Interviewer: How does a small protein hold on to a surface where hydrophobic side chains sit among acidic ones? That is the problem at this site on acylphosphatase from Methanoregulaceae, and our starting point is a 66-residue helical minibinder.

The target sequence is: MKKVLVRVRGRVQGVGFRYFVRDAAMIHGVTGWVKNNPDGSVSVAASGEEGILRDFLQDLWAKDDPIIRVNAMHTEWHDADNPGEGFEIRR

The starting binder is: SPNETVAEIIAELRRKLASFQEKGTFGEEIRAALRDARYAVSRATPAEQKALASLYTQLKELAKRQ

Predicted structure:
């Protein structure tokens, strides 16, 4: 069981990115949350099996989306033993 | 299609998957199929979510073989 903390920069606020992240999390079966940051970036926390998290992280680049544009992604990996339930959009 | 139910989207993705497995794959069509699966998941029942997740995994596996 692993956890990732991710900071995403680009055209990622006001363009549906948090809903895109939730949908990707739901389809991969990862738990966690996503929120907008005051500086225009987006933070994501996700817990799951390492291979699943790697696939989830690849989807976050949103390469197939015509509006969302991810320019940079910083990821920190941690060991985890307390997965939450579901995946939520935080305000 | 914007009028499709999640059940109809799943049926179409199953047909596309079968076609891709039989006739080979097209990168653009696989990417569109993956996007359709993600877009449907928020409207899906739990059973439909499981089906979409299974289809998504199989489509990603085929995409790696190009």
């Amino acid at each position: 069981m692993k956890k990732v903390l991710v900071r995403v920069r680009g055209r990622v606020q006001g363009v549906g990115f948090r809903y895109f992240v939730r949908d990707a999390a739901m389809i991969h079966g990862v738990t966690g949350w996503v929120k907008n940051n005051p500086d225009g970036s987006v933070s994501v926390a996700a817990s799951g099996e390492e291979g699943i998290l790697r696939d989830f992280l690849q989807d976050l680049w949103a390469k197939d989306d015509p509006i969302i544009r991810v320019n940079a992604m910083h990821t920190e990996w941690h060991d985890a033993d307390n997965p939450g339930e579901g995946f939520e959009i935080r305000r | 299609s914007p009028n499709e139910t999640v059940a109809e989207i799943i049926a179409e993705l199953r047909r596309k998957l079968a076609s891709f497995q039989e006739k080979g794959t097209f990168g653009e069509e696989i990417r569109a199929a993956l996007r359709d699966a993600r877009y449907a998941v928020s409207r899906a029942t739990p059973a439909e979510q499981k089906a979409l997740a299974s289809l998504y995994t199989q489509l990603k596996e085929l995409a790696k073989r190009q």

Designer: It has to cover the target's Phe20, Met26 and Ile27 while accommodating Asp23, Asp59 and Asp64, whose charges are costly to bury without partners. On the starting binder's second helix, Arg31 lies against Asp64, Arg38 rests on Phe20 and forms a salt bridge with Asp64, and Val41 meets Asp23 and Met26. On its third helix, Gln49 hydrogen-bonds to the Met26 backbone, Tyr56 covers Ile27 and hydrogen-bonds to Asp59, and Lys60 pairs with that same aspartate. All structures and outcomes here are computed, not measured.

Interviewer: The first round is p.Ala37Phe/p.Arg38Lys. Does it retain less affinity than the start, our initial reference?

Designer: Yes, far less is predicted. In the binder's second helix, Ala37 grazes target Ile27, while Arg38 engages target Phe20 and Asp64. The variant cannot be placed reliably, so its contacts are unknown. Phenylalanine may crowd the interface, or lysine may be a poor substitute for arginine, but this pair cannot separate those possibilities.

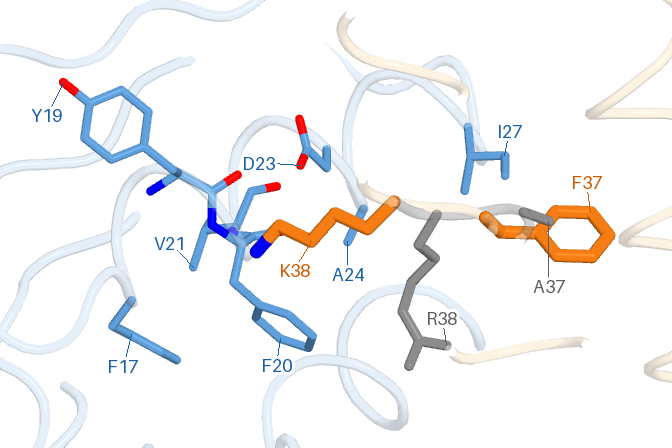
The p.Ala37Phe/p.Arg38Lys variant is laid onto the reference pose, with old side chains gray, new ones orange, and target residues, including Phe20, Asp23 and Ile27, blue. Throughout, dashed lines are the polar contacts of just the one model drawn; the text follows the consensus of the predictions, so the two can differ.

Interviewer: Would p.Thr57His strengthen the binder's grip?

Designer: Yes, it strengthens predicted binding, and this variant becomes the reference. Neither threonine nor histidine at this third-helix position makes a lasting contact with the target, so the contacts leave the gain unexplained.

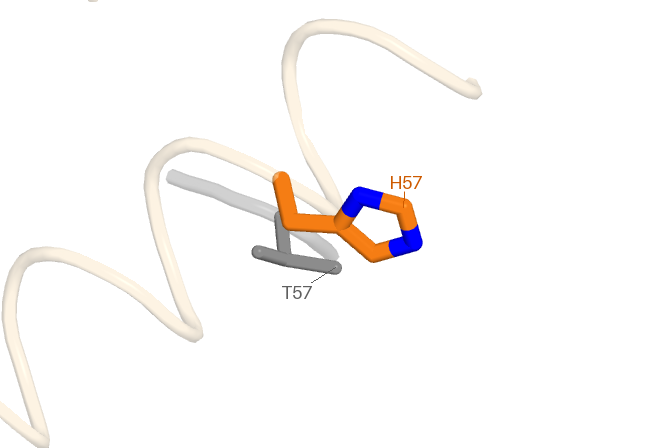
The p.Thr57His mutation is shown, with no target residue near enough to draw.

Interviewer: Is the p.Leu34Ile variant a weaker or stronger partner?

Designer: Stronger, it appears from the prediction, so Ile34 joins His57 in the reference. On the binder's second helix, leucine only brushes target Asp64, whereas isoleucine settles against it. Branching closer to the backbone may fill the space beside this target loop better. Elsewhere, binder Arg38 gains contact with target Asp23, while binder Ala53 eases away from target Ile27.

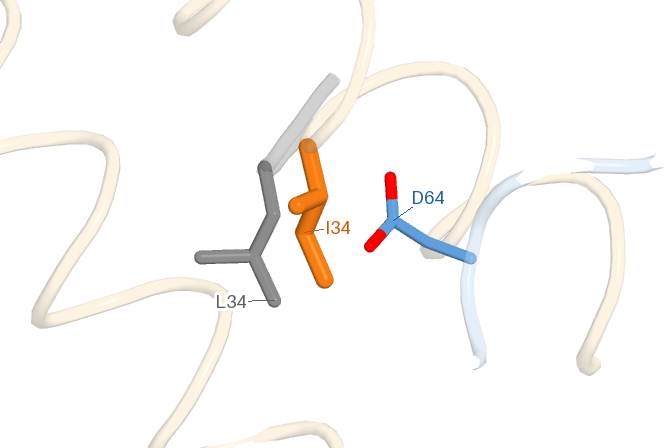
The p.Leu34Ile mutation appears beside target Asp64.

Interviewer: Up, down, or flat: binding after p.Leu52Phe?

Designer: Down sharply, by prediction. Leu52 on the binder's third helix has only a glancing contact with target Ile27, and phenylalanine keeps no steady contact, although binder Arg38 now reaches Ile27. So small a lost contact hardly explains the drop. Perhaps the ring disturbs how the binder's own helices fit together.

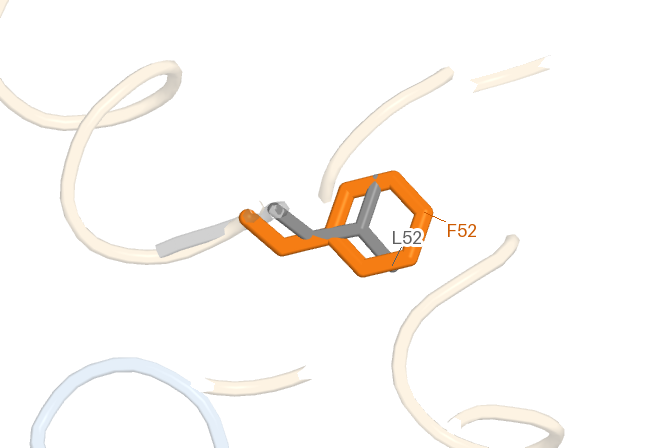
This view shows p.Leu52Phe, with no target residue within drawing range.

Interviewer: Does p.Ala53Ile retain less affinity than the reference?

Designer: No, predicted affinity is about the same, and alanine stays. The larger side chain turns the third helix's light touch on target Ile27 into real packing. Binder Arg38 also gains Ile27 but loses target Ala24, and binder Val41 loses target Asp23. Those gains and losses may simply cancel.

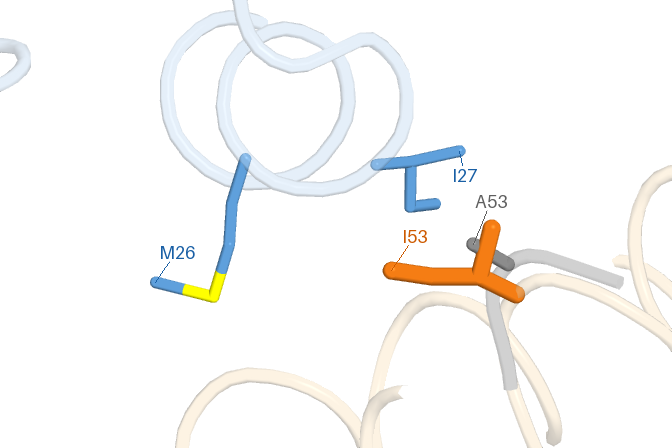
The p.Ala53Ile mutation is drawn with target Met26 and Ile27.

Interviewer: Would p.Leu52Met tighten the hold on the target?

Designer: No, it weakens the modelled grip, though less than phenylalanine does. Again the binder's position 52 loses its faint contact with target Ile27, and binder Arg38 picks that residue up. Both replacements are hydrophobic, which suggests that leucine's particular shape matters here.

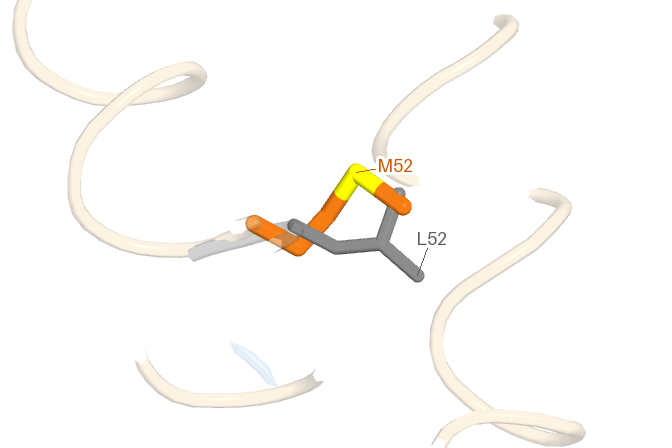
The p.Leu52Met mutation is shown without target residues, as none is close enough.

Interviewer: Does p.Ala11Asp make a weaker or stronger partner?

Designer: Apparently neither, as computed, so the reference keeps alanine. This position is on the binder's first helix, and neither side chain holds any contact with the target. The added negative charge is probably too remote from the acidic site to matter.

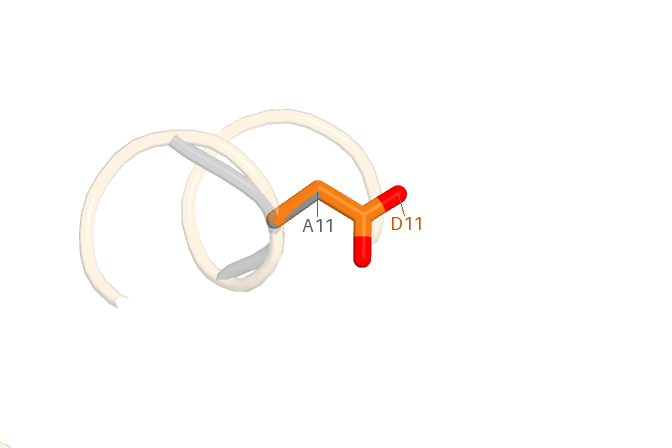
The close-up shows p.Ala11Asp, with no target residue nearby.

Interviewer: Is binding up, down, or flat after p.Phe26Ser/p.Tyr39Gly?

Designer: Up, in the prediction, and both mutations enter the reference. Binder position 26 lies in a loop and has no persistent target contact before or after. On the second helix, Tyr39 skims target Asp23 and Asp65, while glycine skims only Asp23. Removing a bulky ring beside those acids might help, but the contacts offer little explanation, and neither mutation can take the credit alone.

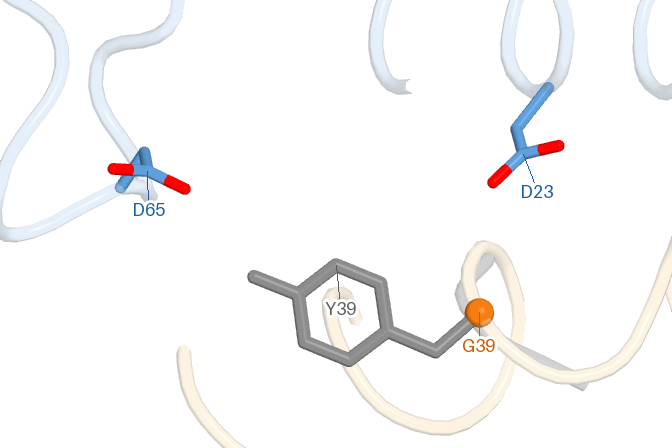
The p.Tyr39Gly mutation appears with target Asp23 and Asp65.

Interviewer: Does the p.Ser54Pro variant retain less affinity than this reference?

Designer: Yes, it is predicted to retain less. Neither residue steadily contacts the target, but the position lies within the binder's third helix. Proline lacks the backbone hydrogen that helical hydrogen bonding needs, so it may distort the helix carrying Tyr56 and Lys60.

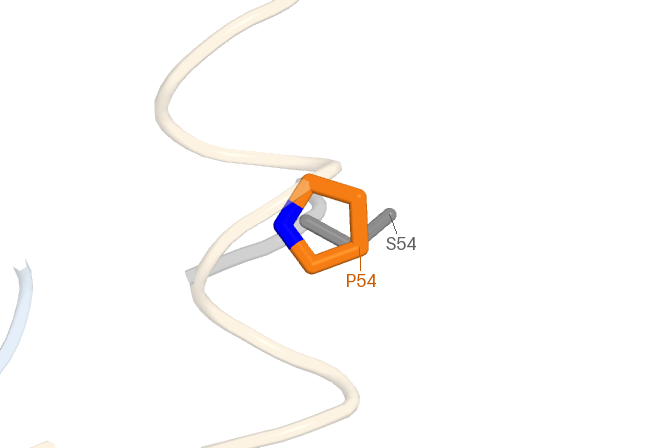
The p.Ser54Pro mutation is pictured, with the target too distant to draw.

Interviewer: Would p.Ser42Glu/p.Arg43His strengthen the grip?

Designer: No, the computed grip is much weaker. Ser42 on the binder's second helix lightly touches target Arg22, Asp23 and Met26. Glutamate forms a salt bridge with Arg22 but also brings its charge close to Asp23, and repulsion or crowding may outweigh the new pairing. Binder Arg38 gains target Ile27 as well. Binder position 43 has no stable contact either way, though losing its positive charge could contribute.

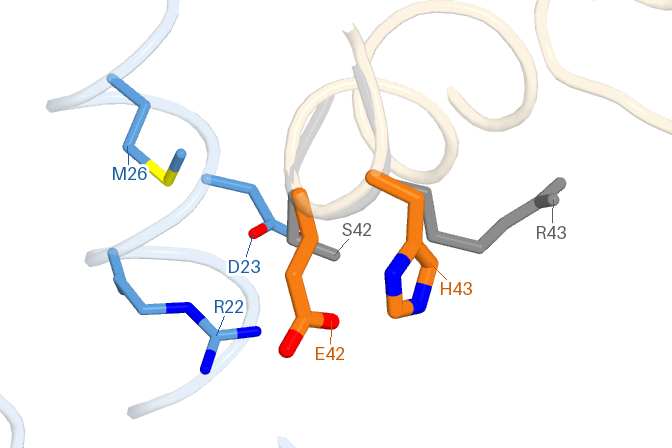
The p.Ser42Glu/p.Arg43His mutations are shown with target Arg22, Asp23 and Met26.

Interviewer: Is p.Arg35Lys/p.Lys60Tyr a weaker or stronger partner?

Designer: Far weaker, the prediction suggests. In the reference, binder Arg35 reaches from the second helix to hydrogen-bond with the backbone of target Asp64, and lies against Asp64 and Pro66. Binder Lys60, on the third helix, pairs with target Asp59. No dependable arrangement emerges for the variant. Lysine has fewer hydrogen-bonding options than arginine, and tyrosine has no positive charge, so either mutation could be responsible.

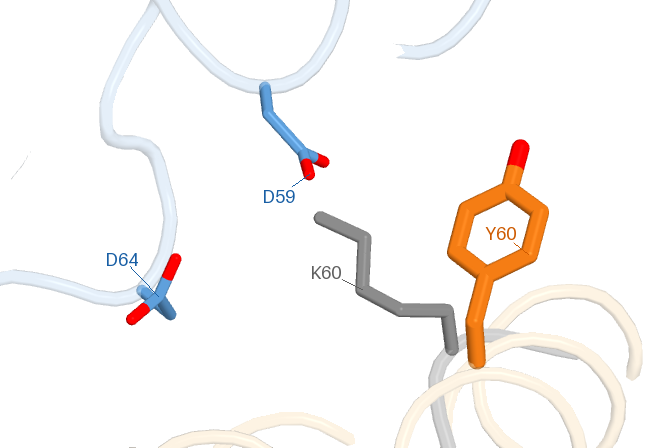
The p.Lys60Tyr mutation is overlaid on the reference pose, with target Asp59 and Asp64.

Interviewer: Up, down, or flat for p.Arg38Met?

Designer: Down by a large predicted margin. Binder Arg38 lies across target Phe20, Asp23 and Ala24 and makes its salt bridge to Asp64. Methionine keeps Asp23 and Ala24 and adds Ile27, but gives up Phe20 and the bridge. Packing also disappears between binder Ile34 and target Asp64, and between binder Tyr56 and target Asp59. The position seems to need arginine's combination of a long stem and a broad, charged tip.

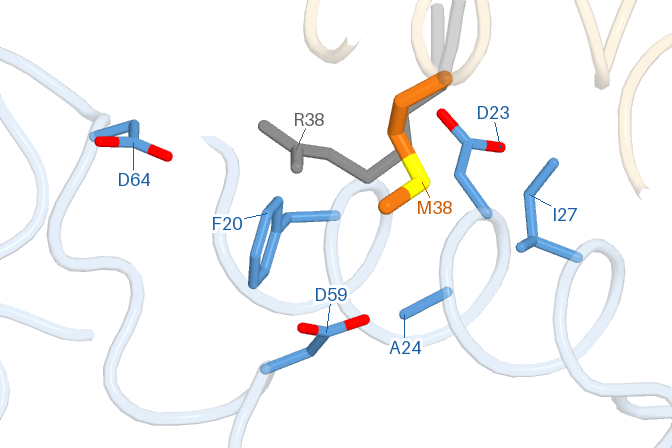
The p.Arg38Met mutation is drawn among target Phe20, Asp23, Ala24, Ile27, Asp59 and Asp64.

Interviewer: Does p.Arg35Val leave the binder with less affinity?

Designer: Yes, much less is expected. Arginine's backbone hydrogen bond and its packing against target Asp64 and Pro66 give way to a marginal touch on Asp64. Neighbouring binder Ile34 loses its packing there too. Valine is short and its side chain cannot donate a hydrogen bond, which probably leaves this target loop poorly held.

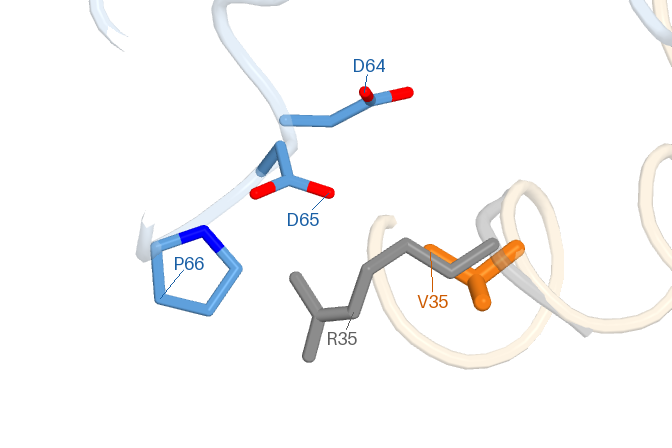
The p.Arg35Val mutation appears with target Asp64, Asp65 and Pro66.

Interviewer: Would p.Ser42Tyr give a firmer grip?

Designer: No, predicted binding weakens greatly. The binder's small serine just reaches target Arg22, Asp23 and Met26, whereas the tyrosine variant has no trustworthy placement from which to read contacts. Tyrosine is uncharged, so size is a plausible problem that it shares with glutamate.

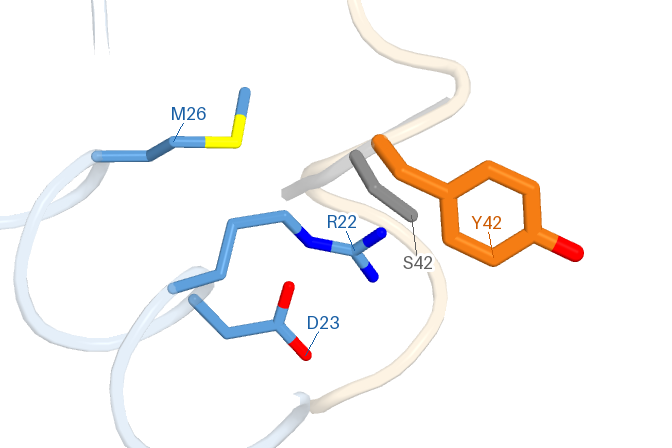
The p.Ser42Tyr variant is superimposed on the reference pose beside target Arg22, Asp23 and Met26.

Interviewer: And p.Lys60Arg: a weaker or stronger partner?

Designer: Much weaker, as modelled. Binder Lys60 forms a salt bridge with target Asp59, but with arginine the bound arrangement is too uncertain to describe. Positive charge alone appears insufficient. Lysine's compact tip may fit where arginine's broader group does not, and that would also be consistent with the earlier tyrosine-containing pair.

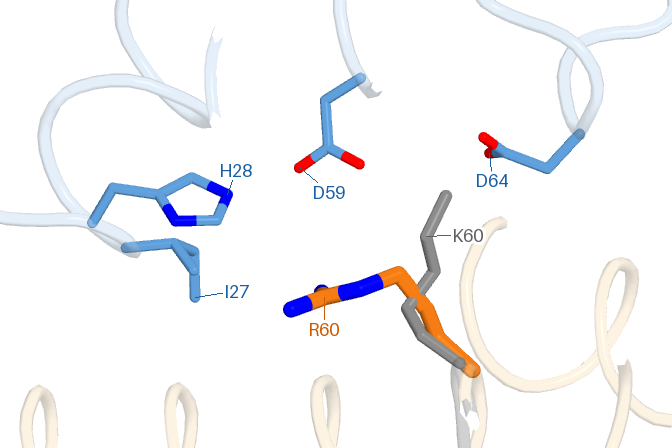
The p.Lys60Arg variant is laid onto the reference pose with target Ile27, His28, Asp59 and Asp64.

Interviewer: Does binding go up, go down, or stay flat with p.Ile34Leu?

Designer: Down, according to the prediction, so isoleucine stays. Restoring leucine reduces the packing against target Asp64 to a graze, and binder Arg35 loses contact with target Pro66. This agrees with the earlier round in the opposite direction, and suggests that isoleucine also helps seat its neighbour.

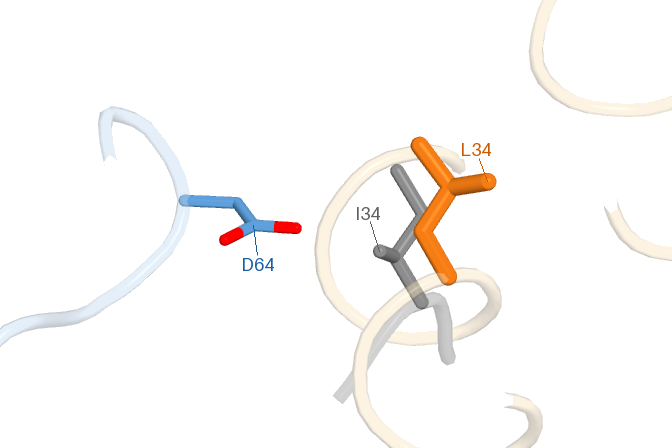
The p.Ile34Leu mutation is shown next to target Asp64.

Interviewer: With Ser26 and Gly39 now in the binder, does p.Leu52Phe retain less affinity than the reference?

Designer: Yes, computed affinity is again far lower. Leucine still only brushes target Ile27, and this time the phenylalanine variant finds no convincing position on the target. Seeing the penalty in both backgrounds supports a structural role for leucine, though that remains an inference.

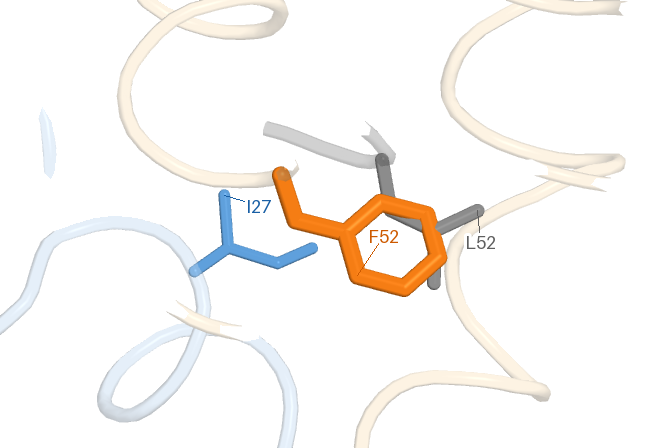
The p.Leu52Phe mutation is pictured with target Ile27.

Interviewer: Would p.Glu61Asp strengthen binding?

Designer: No, predicted binding stays roughly where it is, and glutamate is kept. The mutation shortens a side chain on the binder's third helix while preserving its charge. Neither version consistently meets the target, which probably explains the tolerance.

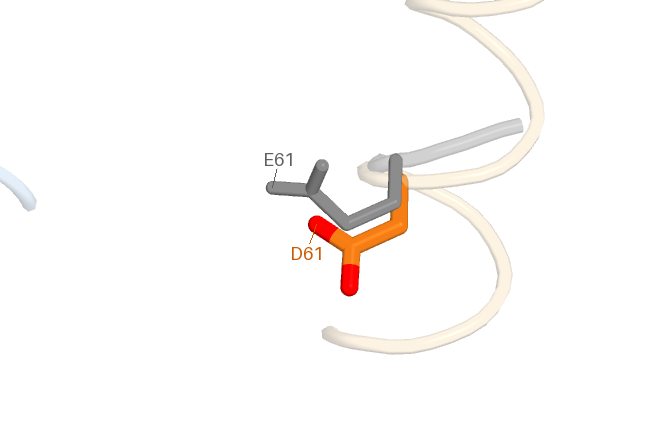
The view shows p.Glu61Asp, with no target residue close enough to include.

Interviewer: Is the p.Ser42Leu variant a weaker or stronger partner?

Designer: Far weaker, it appears from the modelling. Leucine rests against target Met26, replacing serine's light contacts with Arg22, Asp23 and Met26. That hydrophobic pairing looks reasonable, yet acidic, aromatic and aliphatic replacements here all accompany large predicted losses. Each is bigger than serine, so limited room is the simplest reading.

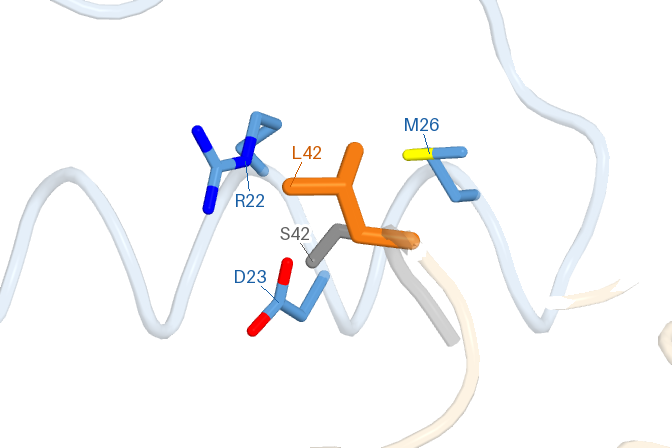
The p.Ser42Leu mutation is drawn with target Arg22, Asp23 and Met26.

Interviewer: Which design comes out best overall?

Designer: The one carrying p.Phe26Ser/p.Leu34Ile/p.Tyr39Gly/p.Thr57His. It is predicted to bind far better than the start, and its interface is modelled with confidence.

Its sequence is: SPNETVAEIIAELRRKLASFQEKGTSGEEIRAAIRDARGAVSRATPAEQKALASLYHQLKELAKRQ

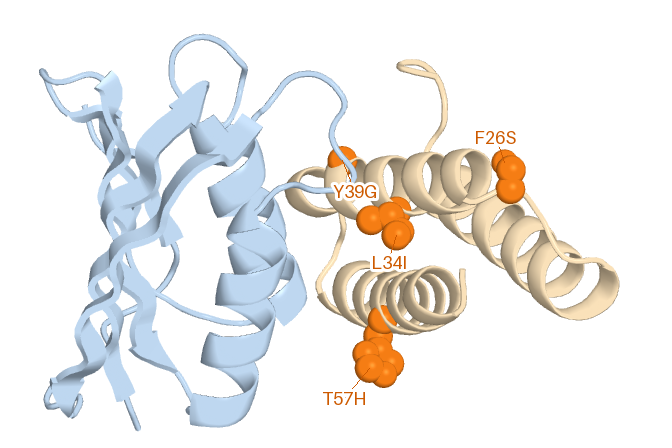
The whole final complex shows the target in pale blue, the binder in pale orange, and side chains that differ from the start as orange spheres.

Interviewer: So what does this target want from a binder?

Designer: The predictions favor precisely placed positive side chains alongside hydrophobic packing. On the binder's second helix, that means Arg35 to hold the target loop at Asp64 and Pro66, and Arg38 to cover target Phe20, Asp23 and Ala24 while pairing with Asp64. Isoleucine is preferred to leucine at binder position 34, beside the same loop. On the third helix, Lys60 is the favored partner for target Asp59, and even arginine fails to replace it.

Binder Arg31, Val41 and Tyr56 complete the modelled interface, although no round varies them. The arginine lies against target Asp64, the valine covers Asp23, Met26 and Ile27, and the tyrosine offers a ring to Ile27 and a hydrogen bond to Asp59.

The predictions also favor keeping the binder's Ser42 small and its Leu52 unchanged, along with His57 and the Ser26 and Gly39 pair, whose benefits the contacts do not explain. They argue against proline within the third helix, bulk at position 42, and swapping Arg35 or Arg38 for the hydrophobic residues tried, even where a replacement gains a contact of its own.